The binder covered a patch of TonB, an energy transducer from Psychrobacter, where β-strands lay beside a short helix and adjoining loops. The binder was a 125-residue nanobody, numbered here sequentially along its chain, as is the target. All structures and binding outcomes were computed, and none was measured in an assay.

Target sequence: EKAAQEKAAQEKAAQEKAAQEKAAQEKAAANNKPKSFSASQARWKRKPKFELPQQVDRRARLGEIFNLTLEVIVDKQGNVTKVTVTKSSGNQIVDNATITEVKRSKLHPFTEDNLPVVGKIILPVEYVKK

Starting nanobody: QVQLVESGGGSVQAGGSLRLSCAASGKDLFMYTMGWFRQAPGKEREGVAALRAASGGTYYADSVKGRFTVSLDNAKNTVYLQMNSLKPEDTALYYCAAKENPLGKPLRPEEYDYWGQGTQVTVSA

Here is the predicted structure of the unmutated complex.
């Protein structure tokens, strides 16, 4: 009974200290530019689902390829805050659907020296009509 | 760094089936292209099948279309090659490979960054 209360108090104190340290680090990093990471360094909490939009899928020939490249900005909490198409697939519906799906995704925060940073990745995406 | 370990090779009679496995460790395969390659004695390594993990796109050499199927189990971080209707000509050392750049030619071995050690498949007449 007493030992359980002491452990709970220790856990609460540790959580409060960790929150204070995180807040101070986030403030200190507020002026930093996004750091670049490779797409393979991304760890997804919620993976994007890259499926051809139905209206494109119906018209596409078997084996038709849609390639695009995105620049993706991820904040210190792992949220996608900005998605820019840097190379279009040639199909605006595909490009827009891909942007939407990536904006819905979530990542683990990128880190530098074990501290969360704003990250930037270049994300190539390819669709193939099956 | 991605480490790849193949398994599932063996000997089978023509017409039989085998399933190869490629277990990956070190990184999530989601943004990789995964490929299966093979090399028979006296021949160059050739692409057999490939899979774009993020979109599920698959590619096959003409010689295996309709007989081989590549797939991915995300939970196990493992790529499979189901080989049906095997022929003596399929006899080879089979390699699993991973490509960090998910674009490009999926069946060209020179585009791949990480390679397994291979698993032998022998198909007898």
């Amino acid at each position: 009974e007493k030992a359980a209360q002491e452990k709970a108090a220790q856990e609460k104190a540790a959580q409060e200290k960790a929150a204070q340290e995180k807040a101070a680090q986030e403030k200190a990093a507020a002026n930093n530019k996004p750091k670049s990471f490779s797409a393979s360094q991304a760890r997804w909490k919620r993976k994007p689902k890259f499926e051809l939009p139905q209206q494109v899928d119906r018209r596409a020939r078997l084996g038709e390829i849609f390639n695009l490249t995105l620049e993706v900005i991820v904040d210190k909490q792992g949220n996608v805050t900005k998605v820019t198409v840097t190379k279009s697939s040639g199909n605006q519906i595909v490009d827009n659907a891909t942007i939407t799906e990536v904006k819905r995704s979530k990542l683990h925060p990128f880190t530098e020296d074990n501290l969360p940073v704003v990250g930037k990745i270049i994300l190539p995406v390819e669709y193939v009509k099956k | 760094q991605v480490q790849l370990v193949e398994s599932g090779g063996g000997s089978v009679q023509a017409g039989g089936s085998l399933r190869l496995s490629c277990a990956a460790s070190g990184k999530d395969l989601f943004m990789y292209t995964m490929g299966w390659f093979r090399q028979a004695p006296g021949k160059e390594r050739e692409g057999v099948a490939a899979l774009r993990a993020a979109s599920g796109g698959t590619y096959y050499a003409d010689s295996v279309k309709g007989r081989f199927t590549v797939s991915l189990d995300n939970a196990k971080n493992t790529v499979y090659l189901q080989m049906n209707s095997l022929k003596p000509e399929d006899t080879a050392l089979y390699y699993c490979a991973a490509k960090e750049n998910p674009l490009g030619k999926p069946l060209r071995p020179e585009e791949y960054d990480y390679w397994g050690q291979g698993t032998q498949v022998t198909v007898s007449a």

In the starting model, CDR1 lay against the target's helix (A39, S40) and loop (W44, K47, P48). CDR2 met target F50 and strand residues E126 and V128, while CDR3 rested on P124 and E126. Each variant was compared with the template, the best design up to that point.

## Variant 1

In complex with the target, M31L/A53T/N101F/P102F was predicted to reduce affinity. In the template, M31 packed against target A39 and L123, and P102 against target P124, while A53 and N101 had no stable contacts. The variant could not be placed with confidence. Two new aromatic rings may have crowded CDR3, but the mutations could not be judged separately.

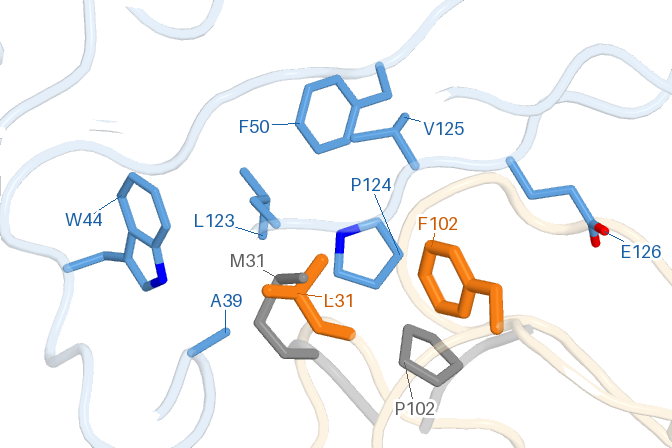
M31L and P102F near target A39, L123 and P124, with old side chains in gray, new ones in orange and target residues in blue. These views use one predicted model apiece and draw its polar contacts as dashes; the discussion ignores those that don't recur across predictions.

## Variant 2

Variant F30L/S55N/Y59F behaved as a compromised binder in the model. F30 had lain against target W44, K47 and P48, while S55 and Y59 hydrogen-bonded to the backbone and side chain of target E126. No reliable pose emerged. Leucine offers less flat surface than phenylalanine, and both hydroxyl groups were gone, so either region could have suffered.

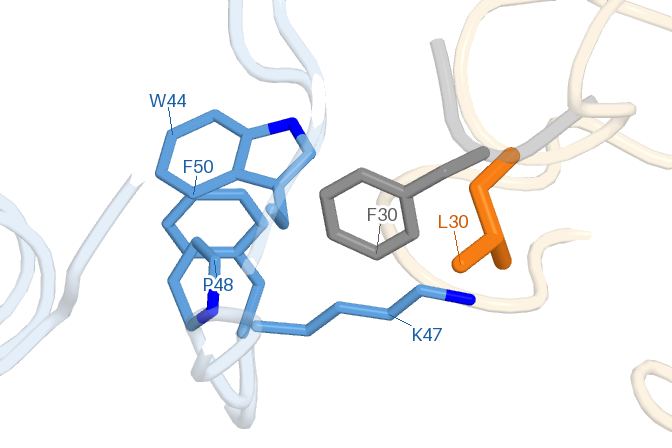
F30L, overlaid on the template's pose, beside target W44, K47, P48 and F50.

## Variant 3

Carrying F30K/R52N/L103W, the binder was expected to bind worse than the template, and its position was uncertain. The mutations removed R52's salt bridge to target E126 and enlarged L103, which had packed on target P124 and E126. They also put a positive charge next to target K47, a plausible source of repulsion.

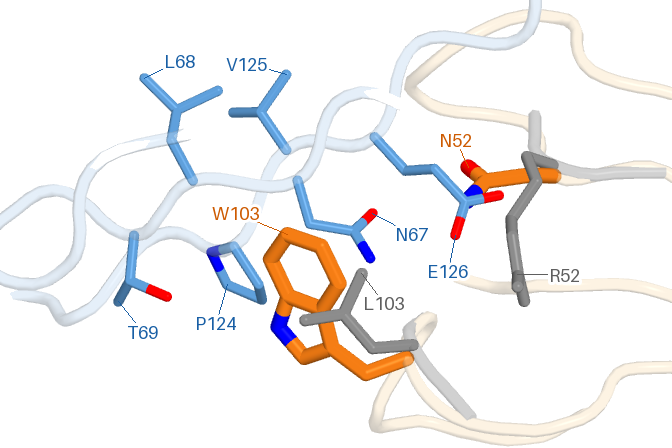
L103W and R52N, overlaid on the template's pose, near target T69, P124 and E126.

## Variant 4

F30E/S55H/Y59W gave a looser predicted binder than the template, with no dependable pose. Glutamate might in principle pair with target K47, but it would replace the ring that packed on target W44 and P48. Larger rings at binder positions 55 and 59 may also have disturbed the approach to target E126.

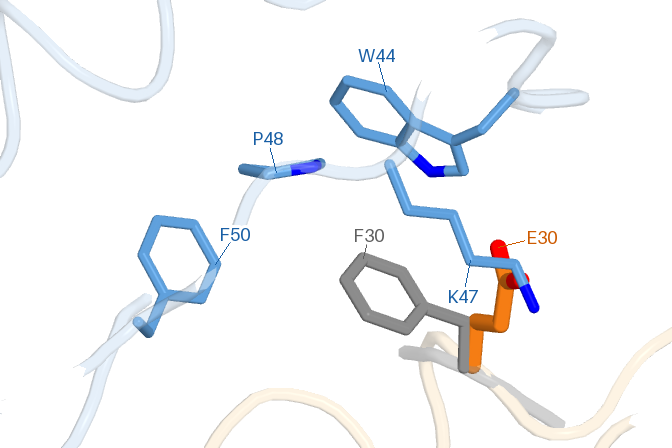
F30E, overlaid on the template's pose, beside target W44, K47, P48 and F50.

## Variant 5

Following A54Q/Y59N/E100I, the binder was predicted to bind more strongly. Q54 kept alanine's packing on target F50 and added a hydrogen bond to the backbone of target E126, where a strand's exposed peptide groups suit an amide. S55 switched from that backbone to the E126 side chain, which N59 no longer contacted, and the contact with target V128 was also lost.

Where E100 had only grazed target S40, I100 made a backbone hydrogen bond to it, perhaps because the loop sat differently. Binder F30 also reached target F50, and M31 reached target P124. These gains apparently outweighed the loss of the tyrosine, and all three mutations entered the template.

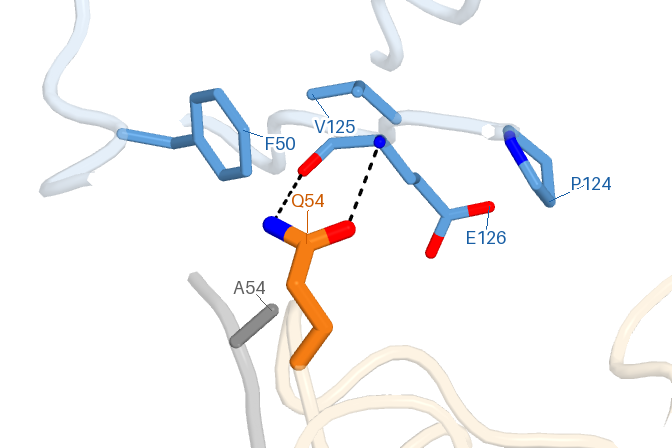
A54Q beside target F50, P124, V125 and E126.

## Variant 6

F30W/Y32F/R52K/S55T was modelled as a strongly affinity-reducing change, leaving the complex poorly defined. Each mutation was chemically conservative, but each altered a contact: F30 with the target loop, Y32 with target S40, and R52 and S55 with target E126. The wider indole or threonine's extra methyl may have fitted poorly.

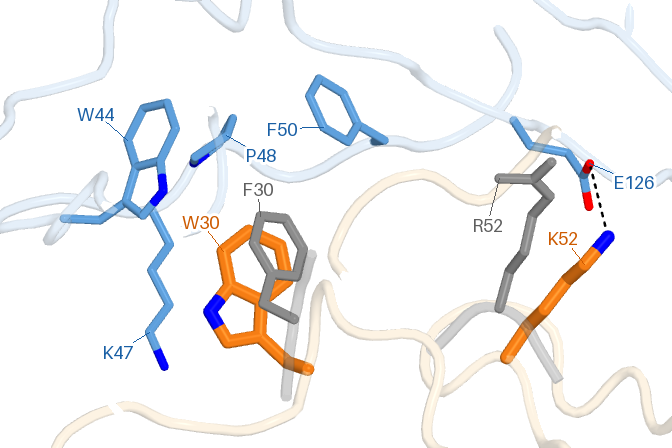
F30W and R52K near target W44, K47, P48, F50 and E126.

## Variant 7

Variant F30M/R52K/I100W behaved as a severely compromised binder in the prediction, without a trustworthy pose. Methionine lacked the flat face that F30 presented to the target loop, and lysine offered target E126 less hydrogen bonding than arginine could. I100 had bonded to target S40 through its backbone, which tryptophan's bulk could have displaced.

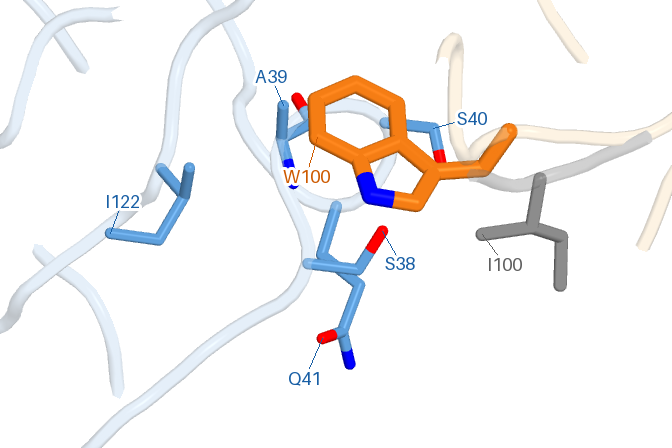
I100W, overlaid on the template's pose, near target A39, S40, Q41 and I122.

## Variant 8

With Y32F/S55Y/I100L, the binder was expected to bind far worse than the template, and it could not be reliably positioned. Y32 and I100, both neighbours of target S40, changed only modestly. The most drastic mutation was S55Y, which moved the hydroxyl that had bonded to target E126 to the end of a long ring, probably beyond useful reach.

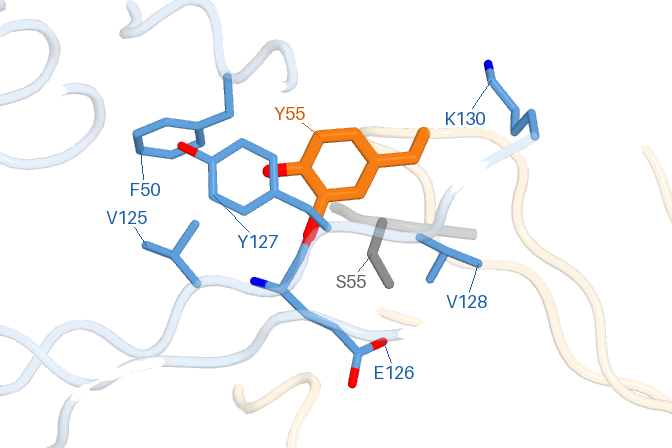
S55Y near target V125, E126, Y127 and V128.

## Variant 9

The Q54L/I100H/L103Y combination produced a much looser computed binder, with no clear binding mode. Leucine might still pack on target F50, but its side chain could not reproduce Q54's hydrogen bond to the target E126 backbone. In CDR3, polar rings replaced the aliphatic residues beside target S40 and P124.

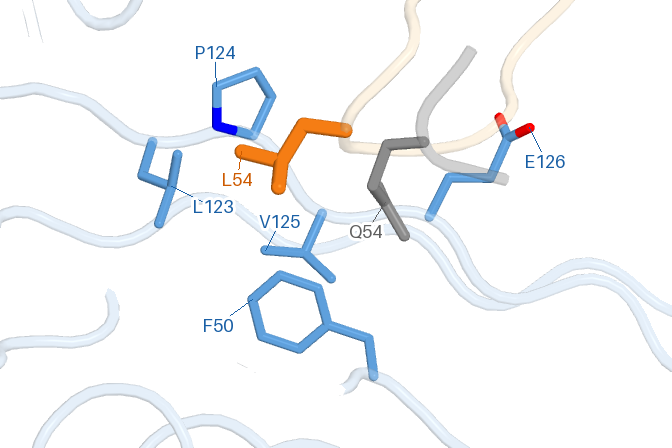
Q54L beside target F50, P124, V125 and E126.

## Variant 10

After D28G/R52F/Q54P/L103F, predicted binding was much weaker and the pose unresolved. The mutations eliminated the salt bridges from D28 to target K47 and from R52 to target E126, together with the Q54 amide. Any extra packing of F103 on target P124 apparently failed to compensate.

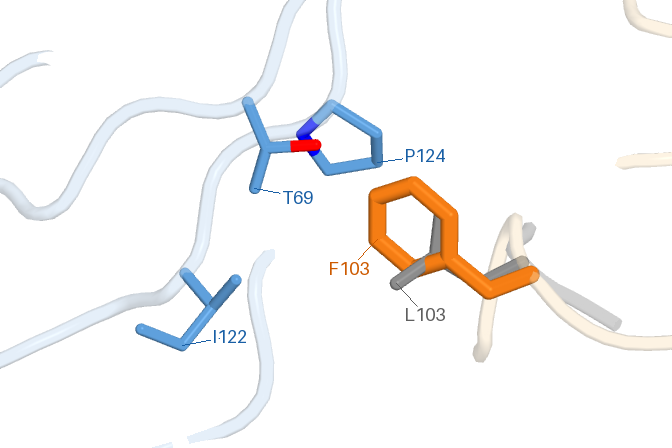
L103F, overlaid on the template's pose, near target T69, I122 and P124.

## Variant 11

F30D/Q54K/S55R sharply reduced predicted affinity and gave no credible complex. The new charges looked complementary, with aspartate near target K47 and two basic residues near target E126. However, they replaced F30's packing and the neutral hydrogen bonds of Q54 and S55. Charges are costly to take out of water, and these may not have reached their partners.

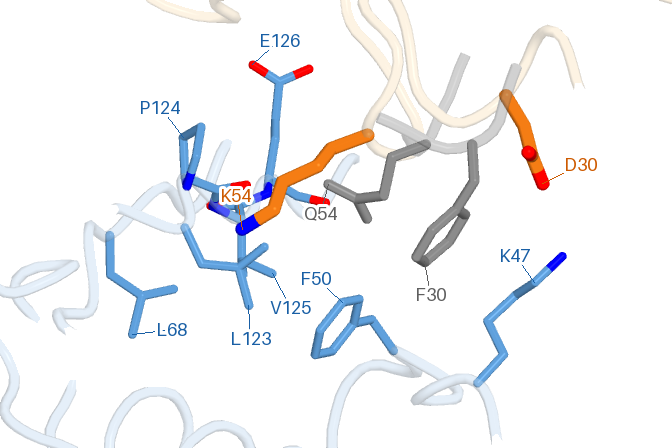
F30D and Q54K, overlaid on the template's pose, near target K47, F50 and E126.

## Variant 12

Variant F30E/R52N/G57F behaved as a much poorer binder in the model, again lacking a settled pose. It gave up both the ring against the target loop and the salt bridge to target E126. G57 had only brushed target E126 and V128, and a phenyl group there may have clashed or strained the CDR2 turn.

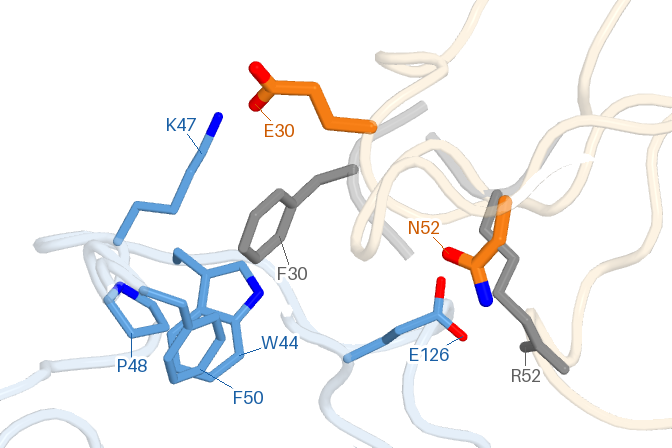
F30E and R52N, overlaid on the template's pose, near target W44, K47, P48 and E126.

## Variant 13

Bearing D28Y/P102F/L103M, the binder was predicted to bind far worse than the template, and its placement was unreliable. Tyrosine could not replace D28's salt bridge to target K47. P102 and L103 had both packed on target P124, and, as in variant 1, phenylalanine at position 102 may have been too large.

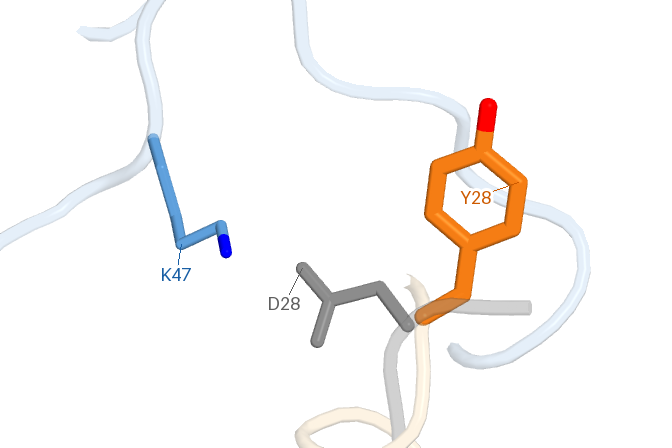
D28Y, overlaid on the template's pose, beside target K47.

## Variant 14

R52N/A53T/P102A yielded a tighter predicted binder than the template. N52 exchanged the salt bridge to target E126 for a hydrogen bond, T53 made no lasting contact, and A102 only skimmed target P124. Elsewhere, binder K27 gained a hydrogen bond to the target S40 backbone, and L103 moved from target P124 to K87. F30 lost its contact with target F50, and M31 lost target P124.

These exchanges did not clearly explain the gain. They did show that the arginine was dispensable in this context, and that R52N and A53T need not have caused the earlier setbacks. All three mutations were carried forward.

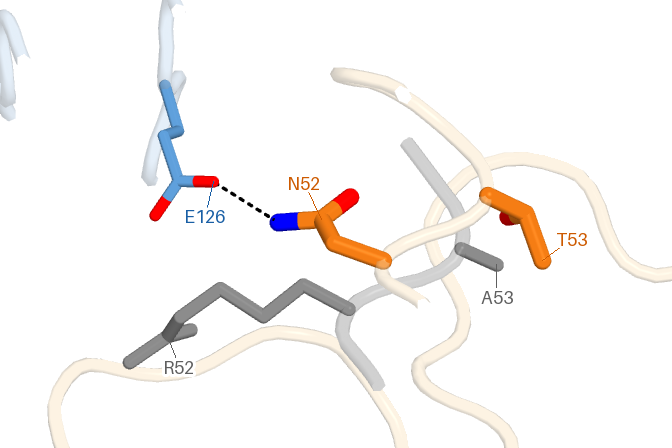
R52N and A53T with target E126.

## Variant 15

Following K27Q/S55Y/A102V, the binder was expected to bind much more weakly, and no convincing pose was found. The mutations altered K27, which had bonded to the target S40 backbone, and added bulk near target P124. As in variant 8, tyrosine replaced the compact serine bonded to target E126, strengthening the suspicion that this position had little room.

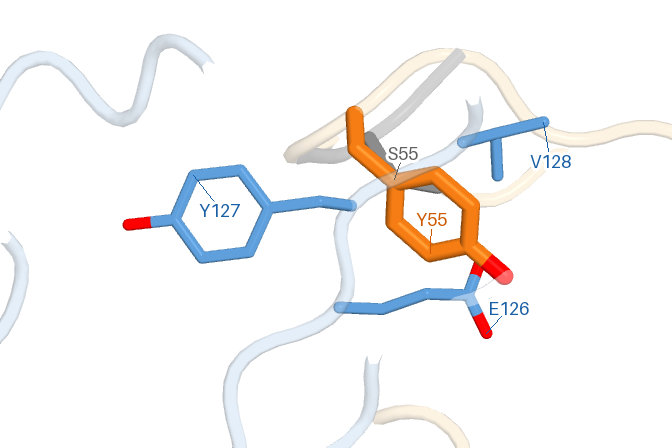
S55Y, overlaid on the template's pose, near target E126, Y127 and V128.

## Variant 16

For the complex, K27R/K99R/L103V/E110G was a predicted affinity-enhancing change. R27 kept the hydrogen bond to the target S40 backbone and added one to that of target A42, as suits a guanidinium group with several donors. It also packed on target R43 despite their like charges. V103 gave up leucine's packing on target N67 and K87 and only lightly touched target T69, while positions 99 and 110 stayed out of steady contact. R27 was the likeliest contributor, although it was not tested alone. All four mutations were retained.

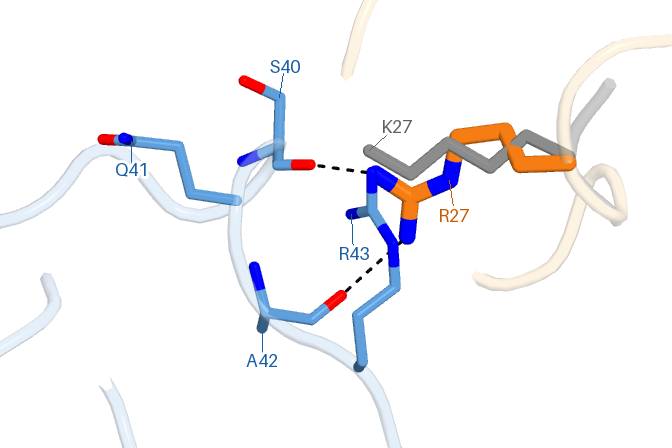
K27R beside target S40, Q41, A42 and R43.

## What the predictions favored

Variant 16 was the best design overall, with a confidently modelled interface and far better predicted binding than the starting nanobody. It carried K27R/R52N/A53T/A54Q/Y59N/K99R/E100I/P102A/L103V/E110G.

Final nanobody: QVQLVESGGGSVQAGGSLRLSCAASGRDLFMYTMGWFRQAPGKEREGVAALNTQSGGTNYADSVKGRFTVSLDNAKNTVYLQMNSLKPEDTALYYCAARINAVGKPLRPGEYDYWGQGTQVTVSA

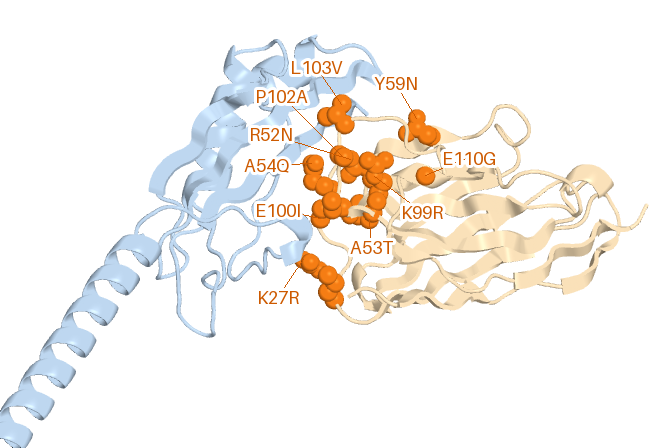
The final complex, with the target in pale blue, the binder in pale orange and side chains that differ from the start as orange spheres.

Because mutations always came in groups, preferences at single positions remained inferences. In CDR1, the predictions favored arginine at 27 to bond with the backbone of target S40 and A42, aspartate at 28 to pair with target K47, and phenylalanine at 30 against target W44, K47 and P48. Methionine at 31 supplied flexible hydrophobic packing on target F50 and L123.

In CDR2, they favored neutral polar residues around target E126: glutamine at 54, which bonded to its backbone while packing on target F50, and a small serine at 55 for its side chain. Neither arginine at 52 nor tyrosine at 59 was required. In CDR3, they favored isoleucine at 100 against target A39 and S40, with small residues accepted at 102 and 103.

Every variant that replaced D28, F30 or S55, or the acquired Q54 or I100, had weaker predicted binding, as did every variant that put an aromatic ring at positions 100 to 103. The predictions therefore favored preserving those contacts and hydrogen-bonding to the target's exposed backbone, while avoiding added bulk in CDR3 or charge in place of F30.